A helical histidine was the most distinctive residue of the binding site on the target, a DUF982 domain-containing protein from the Rhizobium/Agrobacterium group. The binder was a 126-residue nanobody (VHH). Both chains are numbered sequentially, not by an antibody scheme.

Target sequence: MTTSELKVAVRPLHVEIDGVGRYRQVFSVDDLAALLLGGGWPQSAKADPAFHRALATSLDAMELYIDPETAREAFVRAAHAAGMHVLPDDMAEMRKAG

Starting nanobody: EVQLLESGGGLVQAGDSLRLSCAASGRTFRSKLMGWFRQAPGKEREFVAAIILIGGFTYYADSVKGRFTISRDNAKNTVYLQMNSLKPEDTAIYYCAAARRLYALRYYGPSNYDYWGQGTQVTVSS

The two are predicted to dock like this:
């Protein structure tokens, strides 16, 4: 039995985690959890409360205990706290800076 | 069904160390959070420490930070509480608890835990 059919979809995003201006696309709450737990997430950012909330909501969303959109919102806040941009969420603000 | 069994309690003197263990068993163990609570006579059960089993992130009550350490053995379904620099006010029955949901990381709330051990007594004499 394959588990790939069990991933919980999230409204897609691209997060700037692979370096400045380098984005990785996310399609599921499983992807959110993997990024938060992975070696690419800045270690200093793992002390921020936003990181812990994003991790908790992603894990609960994987089992459908909460709405995936809630996990997505928490993830975006964690990314911002870590100094990463998120697309499309940050498009308006990035245009004003440019 | 998850069953939790605490061990390692006892009588010690102030300043001593003690290590509690919580062995988890059951047909399927799917908890994401494990924690320790304690209850002194006449008082409410209070949060001591918690660990998210995926990732190993830990949380502590202010009264025990720097003295107590929660940890887990990845090879066993066991969580530990290392208690250093024990004080008479640490005297209590210590309970292991486990939760299937993180509840937006509300680790301090006993109502958010699904499974509880029977407790182990820790007595710290002055």
């Amino acid at each position: 039995m394959t588990t790939s059919e069990l991933k919980v979809a999230v409204r897609p995003l691209h997060v700037e985690i692979d370096g400045v201006g380098r984005y990785r696309q996310v399609f599921s709450v499983d992807d959110l959890a993997a990024l938060l737990l992975g070696g690419g997430w800045p270690q200093s950012a793992k002390a921020d409360p936003a990181f812990h909330r994003a991790l908790a909501t992603s894990l609960d969303a994987m089992e459908l205990y909460i709405d995936p959109e809630t996990a997505r919102e928490a993830f975006v806040r964690a990314a911002h706290a870590a100094g990463m941009h998120v697309l499309p969420d940050d498009m308006a603000e990035m245009r004003k800076a440019g | 069904e998850v069953q939790l069994l605490e061990s390692g309690g006892g009588l010690v003197q102030a300043g001593d160390s003690l290590r509690l263990s919580c062995a988890a068993s059951g047909r399927t163990f799917r908890s994401k959070l494990m924690g320790w609570f304690r209850q002194a006579p006449g008082k409410e059960r209070e949060f001591v420490a918690a660990i998210i089993l995926i990732g190993g992130f830990t949380y502590y009550a202010d009264s025990v930070k720097g003295r107590f350490t929660i940890s887990r053995d990845n090879a066993k379904n066991t969580v530990y509480l290392q208690m250093n620099s024990l004080k008479p006010e640490d005297t209590a029955i210590y309970y292991c608890a486990a939760a299937r949901r993180l509840y937006a990381l509300r680790y301090y709330g006993p109502s958010n835990y699904d499974y509880w051990g029977q407790g182990t007594q820790v007595t710290v004499s002055s």

All structures and binding changes came from computational prediction of each variant's interface, not from measurement.

In the starting model, the nanobody's Phe57, Tyr59 and Leu105 surrounded that histidine, target His52, and Tyr59 hydrogen-bonded to it. Phe57, in CDR2, also packed against target Phe51 and Leu55. In CDR3, Leu102 covered target Ala56 and Leu59, Leu102 and Tyr103 made backbone hydrogen bonds with target Asp60, and Arg101 lay against target Tyr65. Lys32, in CDR1, rested on target Leu59 and formed a salt bridge with target Glu63.

Each mutant was built on, and compared with, the best design so far, called the template.

## Mutant 1: S31I

The S31I mutant's predicted affinity for the target was essentially maintained. Neither serine nor isoleucine at this CDR1 position made a steady contact, so the added hydrophobic bulk apparently had nothing to pack against. The starting design remained the template.

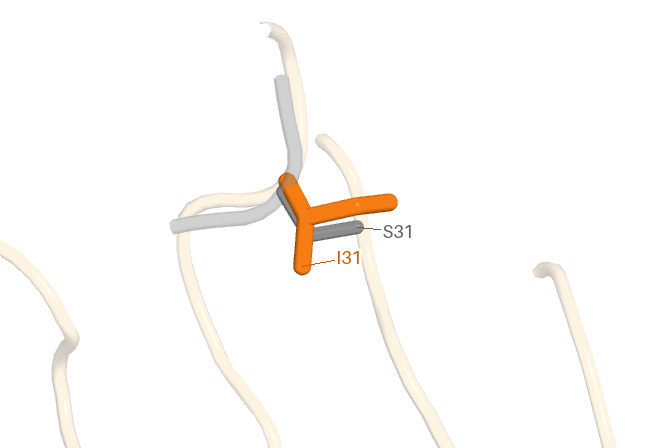
Close-up of S31I, with the old side chain gray, the new one orange and no target residue (otherwise blue) near enough to draw. In every panel, a dashed line is a polar contact in that particular model; the text counts only contacts that most of the models share.

## Mutant 2: F57Y

F57Y yielded a binder predicted to grip the target far less firmly than the template. Phe57 had packed against target Phe51, His52 and Leu55, whereas the mutant could not be placed reliably on the target. Tyrosine adds only a hydroxyl, which may have been too polar or too long for this largely hydrophobic patch. Phe57 was retained.

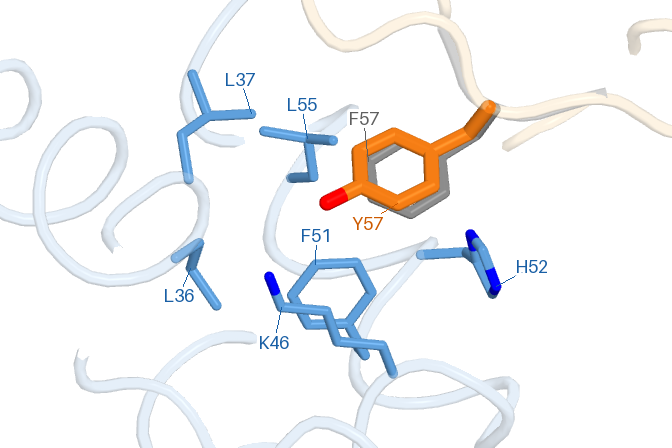
F57Y with target Leu36, Leu37, Lys46, Phe51, His52 and Leu55.

## Mutant 3: L105P

Under L105P, the computed affinity moved sharply downward. Leu105 in CDR3 had rested on target His52 and Ala56, but no dependable binding geometry emerged with proline. Proline restricts the backbone and lacks an amide hydrogen, so it may have distorted the loop that reached target Asp60. The change was discarded.

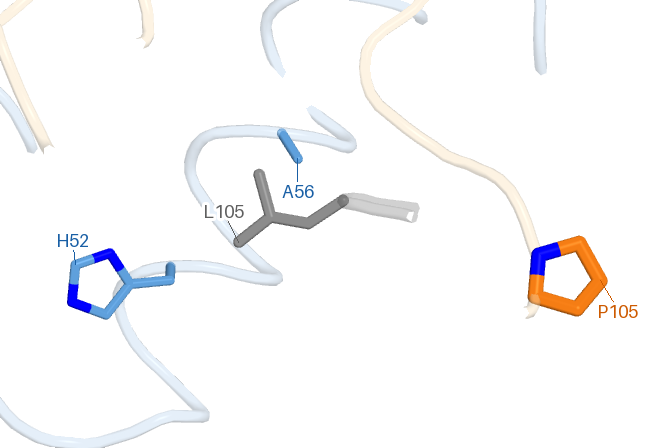
L105P laid onto the earlier design's pose, with target His52 and Ala56.

## Mutant 4: G55W+R100F

In the model, G55W+R100F made the binder stick to the target much less tightly. The nanobody's Gly55 had only grazed target Leu37, and its Arg100 had only grazed target Tyr65. With both replaced by aromatic residues, the position of the nanobody became uncertain. Crowding by tryptophan or loss of the arginine's charge could have been responsible, but the effects could not be separated. Neither change was kept.

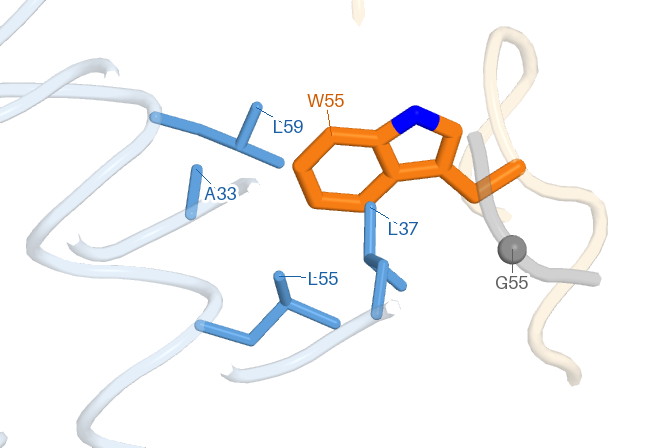
G55W with target Ala33, Leu37, Leu55 and Leu59.

## Mutant 5: I52L+A104G

The I52L+A104G mutant was predicted to bind more strongly than the template. In CDR2, Ile52 had merely brushed target Leu55 and Leu59, whereas the new leucine packed against target Leu55. Leucine branches farther from the backbone, which may have suited this hydrophobic surface. In CDR3, Gly104 kept the alanine's faint contacts with target Arg53 and Ala56 but lost the one with Asp60. Neither change was tested alone, and both entered the new template.

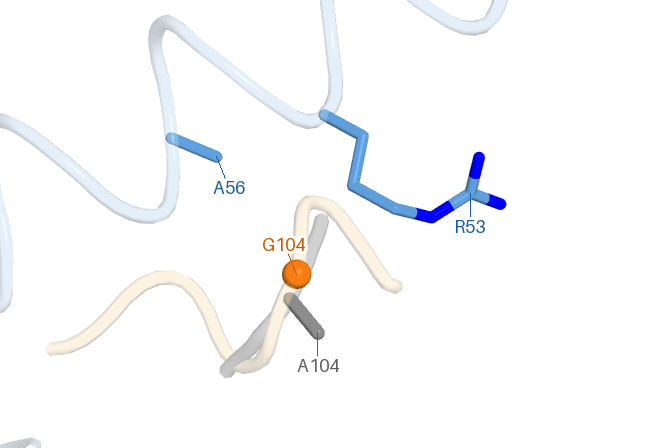
A104G with target Arg53 and Ala56.

## Mutant 6: F57W

The F57W mutant's modelled affinity decreased greatly. Tryptophan kept the phenylalanine's contacts with target Phe51, His52 and Leu55 and also reached target Leu37 and Lys46. These contacts did not explain the loss, although the larger ring may have fitted with strain. Touching more of the target was not in itself an advantage, and Phe57 stayed.

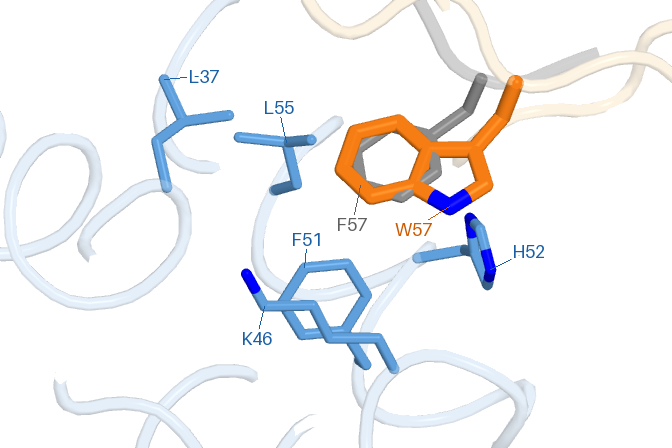
F57W with target Leu37, Lys46, Phe51, His52 and Leu55.

## Mutant 7: F57H+Y59N

F57H+Y59N produced a binder expected to hold the target far less firmly than the template. Both original rings had packed on target His52, with Tyr59 also hydrogen-bonding to it, and the mutant had no well-defined binding mode. The smaller, more polar replacements probably covered this region poorly, though their separate contributions were unknown. The template was unchanged.

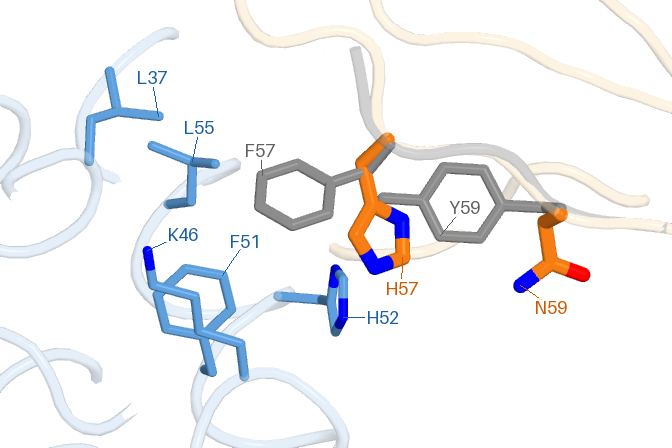
F57H+Y59N laid onto the earlier design's pose, with target Leu37, Lys46, Phe51, His52 and Leu55.

## Mutant 8: R106N

With R106N, the predicted affinity moved upward. Neither arginine nor asparagine at this CDR3 position touched the target consistently, so direct contacts offered no explanation. An indirect effect on loop shape or charge was possible. Asn106 was carried forward.

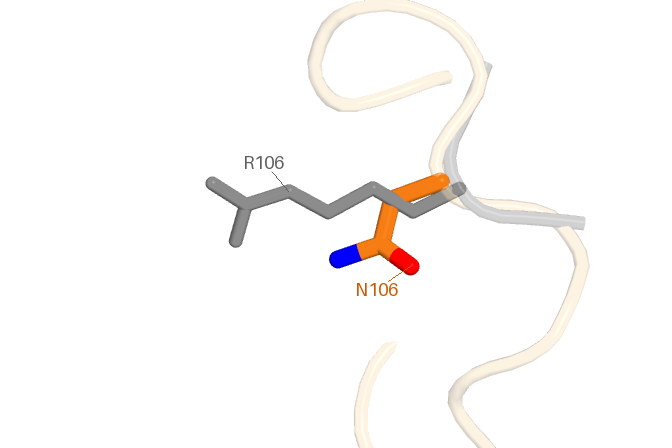
R106N, with no target residue close enough to be drawn.

## Mutant 9: L52Y

Put simply, L52Y made the modelled binder stick much less tightly. The nanobody's Leu52 had packed against target Leu55, and with tyrosine the model found no convincing complex. A long, rigid ring with a polar tip was probably a poor match for a space that suited a compact aliphatic group. Leu52 was retained.

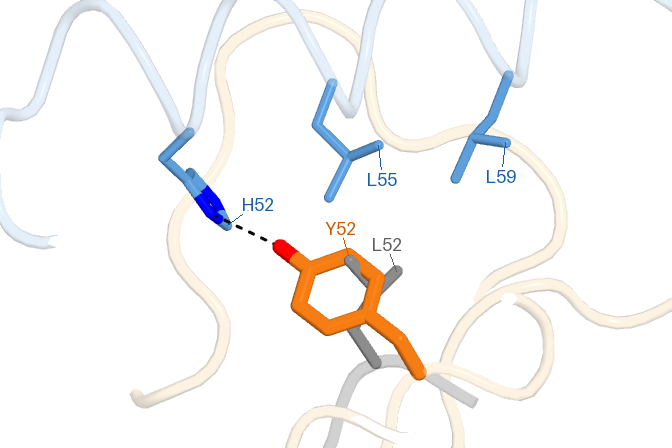
L52Y with target His52, Leu55 and Leu59.

## Mutant 10: L102N

The L102N mutant appeared, by prediction, to bind far less strongly than the template. Leu102 had covered target Ala56 and Leu59 while its backbone hydrogen-bonded to target Asp60; the mutant's placement was unreliable. Asparagine is similar in size and could in principle make the same backbone bond, so the likelier problem was a polar amide against a nonpolar surface. The change was dropped.

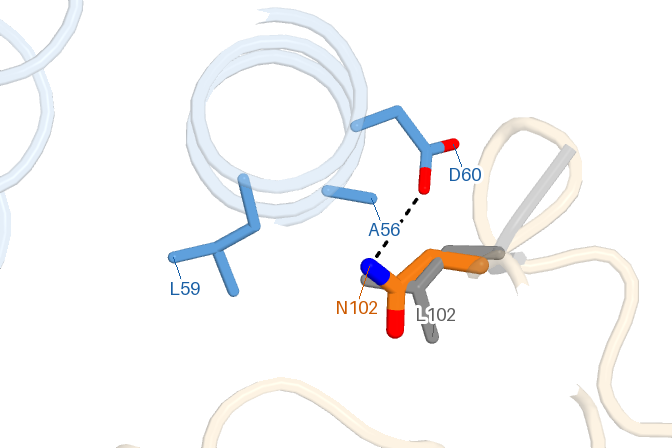
L102N with target Ala56, Leu59 and Asp60.

## Mutant 11: G55L+R101K

The computed affinity of the G55L+R101K mutant fell steeply. Where glycine had only skimmed target Leu37, the new leucine packed against target Leu37, Phe51 and Leu55, and the neighboring Ile54 also gained contact with target Leu37. Lys101 lay on target Tyr65, as arginine had.

However, the nanobody's Leu52 and Phe57 both lost their packing on target Leu55, and Lys32 no longer packed on target Glu63. The added leucine may have displaced better contacts, although the lysine could also have contributed. Neither change was adopted.

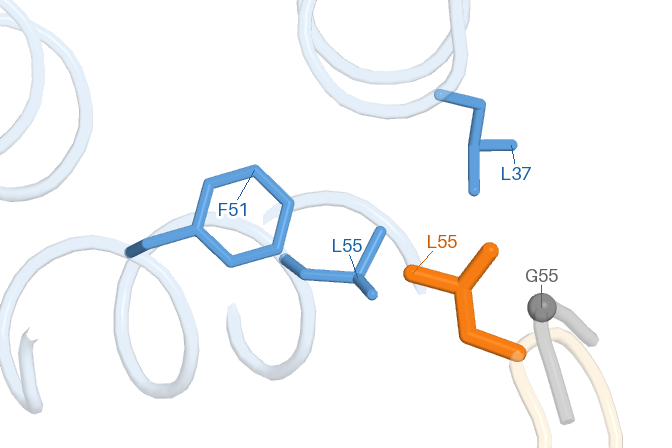
G55L with target Leu37, Phe51 and Leu55.

## Mutant 12: S31I+G55A

S31I+G55A gave a binder predicted to grip the target more firmly than the template. Ile31 again made no steady contact, and Ala55 touched target Leu37 as lightly as glycine had, so the contacts did not account for the gain. S31I alone had been neutral in the starting design, which pointed tentatively to G55A. A methyl group might have stiffened CDR2 without crowding its neighbors. Both changes joined the template.

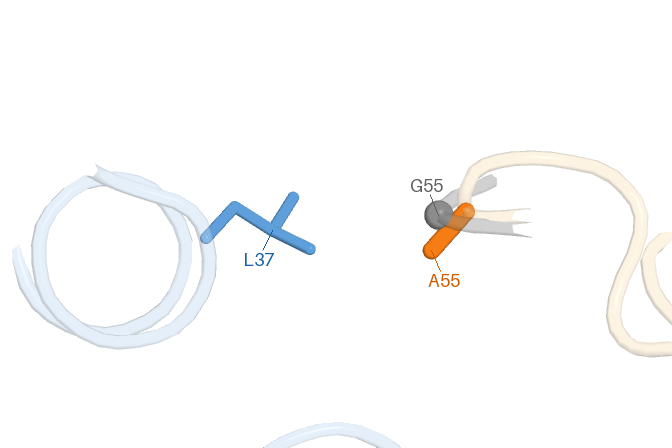
G55A with target Leu37.

## Mutant 13: L52I+R101H

Under L52I+R101H, the expected affinity dropped markedly. Restoring isoleucine at the nanobody's position 52 removed the packing on target Leu55 and left no steady contact there. His101 still lay against target Tyr65, but Lys32 lost its packing on target Glu63. That loss had also accompanied R101K, hinting that arginine helped to organize this acidic edge of the site, although neither replacement was tested alone. Leu52 and Arg101 were kept.

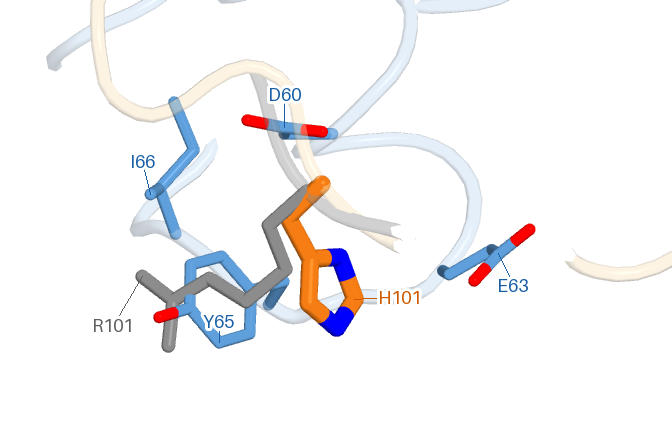
R101H with target Asp60, Glu63, Tyr65 and Ile66.

## Mutant 14: L105A

L105A made the binder stick to the target more tightly in the model. Alanine kept the leucine's contact with target His52 and gave up the one with Ala56. The leucine's bulk was therefore dispensable, and a smaller side chain may have let CDR3 settle more comfortably against the helix. This also suggested that proline had failed here through its backbone constraints rather than through lost packing. The mutant became the template.

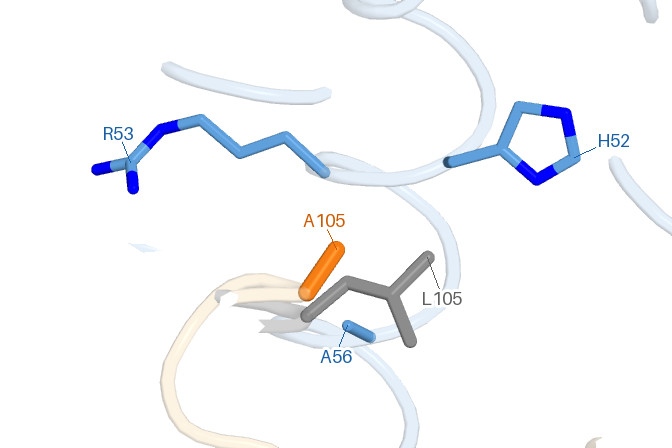
L105A with target His52, Arg53 and Ala56.

## Mutant 15: A105Q

The A105Q mutant was computed to bind less strongly than the template. Glutamine packed on target His52, as alanine had, but gained no hydrogen bond to repay the cost of confining a longer, polar side chain. That reading agreed with the preference for alanine over leucine, and Ala105 was retained.

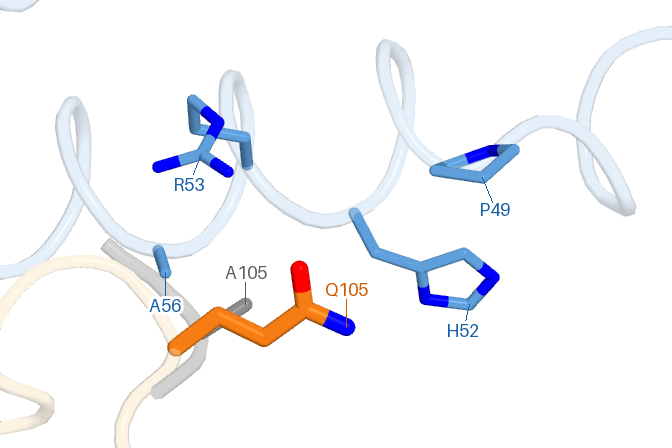
A105Q with target Pro49, His52, Arg53 and Ala56.

## Mutant 16: L52Y

On the updated template, the L52Y mutant's predicted affinity again decreased greatly. The nanobody's Leu52 by then packed against both target Leu55 and Leu59. Tyrosine could be placed this time, but it kept only the contact with target Leu55, and the nanobody's Ile54 also lost its packing on target Leu59. The ring probably held CDR2 away from that residue. The change was not kept.

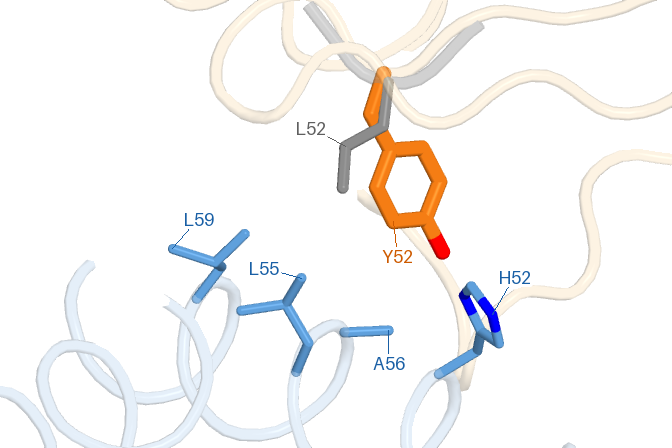
L52Y with target His52, Leu55, Ala56 and Leu59.

## The final design

The best design overall was mutant 14, which carried S31I+I52L+G55A+A104G+L105A+R106N. Its interface was modelled with confidence, and it was predicted to bind far more strongly than the starting nanobody.

Final sequence: EVQLLESGGGLVQAGDSLRLSCAASGRTFRIKLMGWFRQAPGKEREFVAAILLIAGFTYYADSVKGRFTISRDNAKNTVYLQMNSLKPEDTAIYYCAAARRLYGANYYGPSNYDYWGQGTQVTVSS

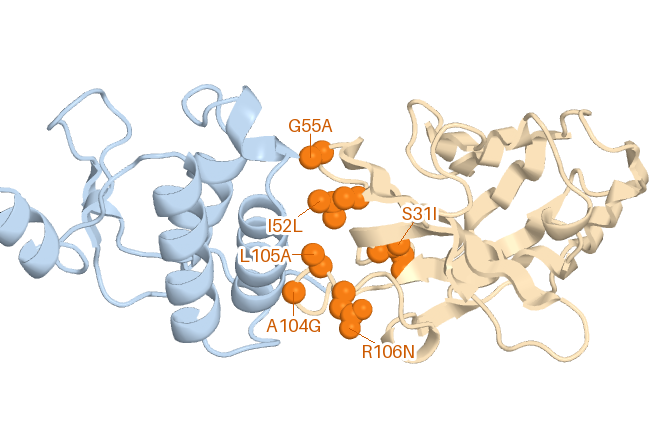
The final complex, with the target pale blue, the binder pale orange and the side chains that differ from the start shown as orange spheres.

## What the target wanted

The predictions favored closely fitted hydrophobic side chains along the target's helical face. The nanobody's Phe57 covered target Phe51, His52 and Leu55, its Leu52 lay on target Leu55 and Leu59, its Leu102 on target Ala56 and Leu59, and its Ile54 on target Leu59. Polar anchors persisted around this core: Tyr59 hydrogen-bonded to target His52, the backbone of Leu102 and Tyr103 bonded to target Asp60, and Lys32 paired with target Glu63. Arg101 remained against target Tyr65.

At the margins, the predictions favored small residues, most clearly alanine at nanobody position 105 and, as parts of paired changes, alanine at 55 and glycine at 104. Asparagine was preferred to arginine at 106, without a steady contact. The models argued against tyrosine at 52, tyrosine or tryptophan at 57, asparagine at 102, and proline or glutamine at 105. Bulky residues at 55 and replacements of Tyr59, Arg100 or Arg101 also fared poorly, though only in combinations. Overall, the predictions favored side chains that fitted the existing interface over larger ones that reached more of the target.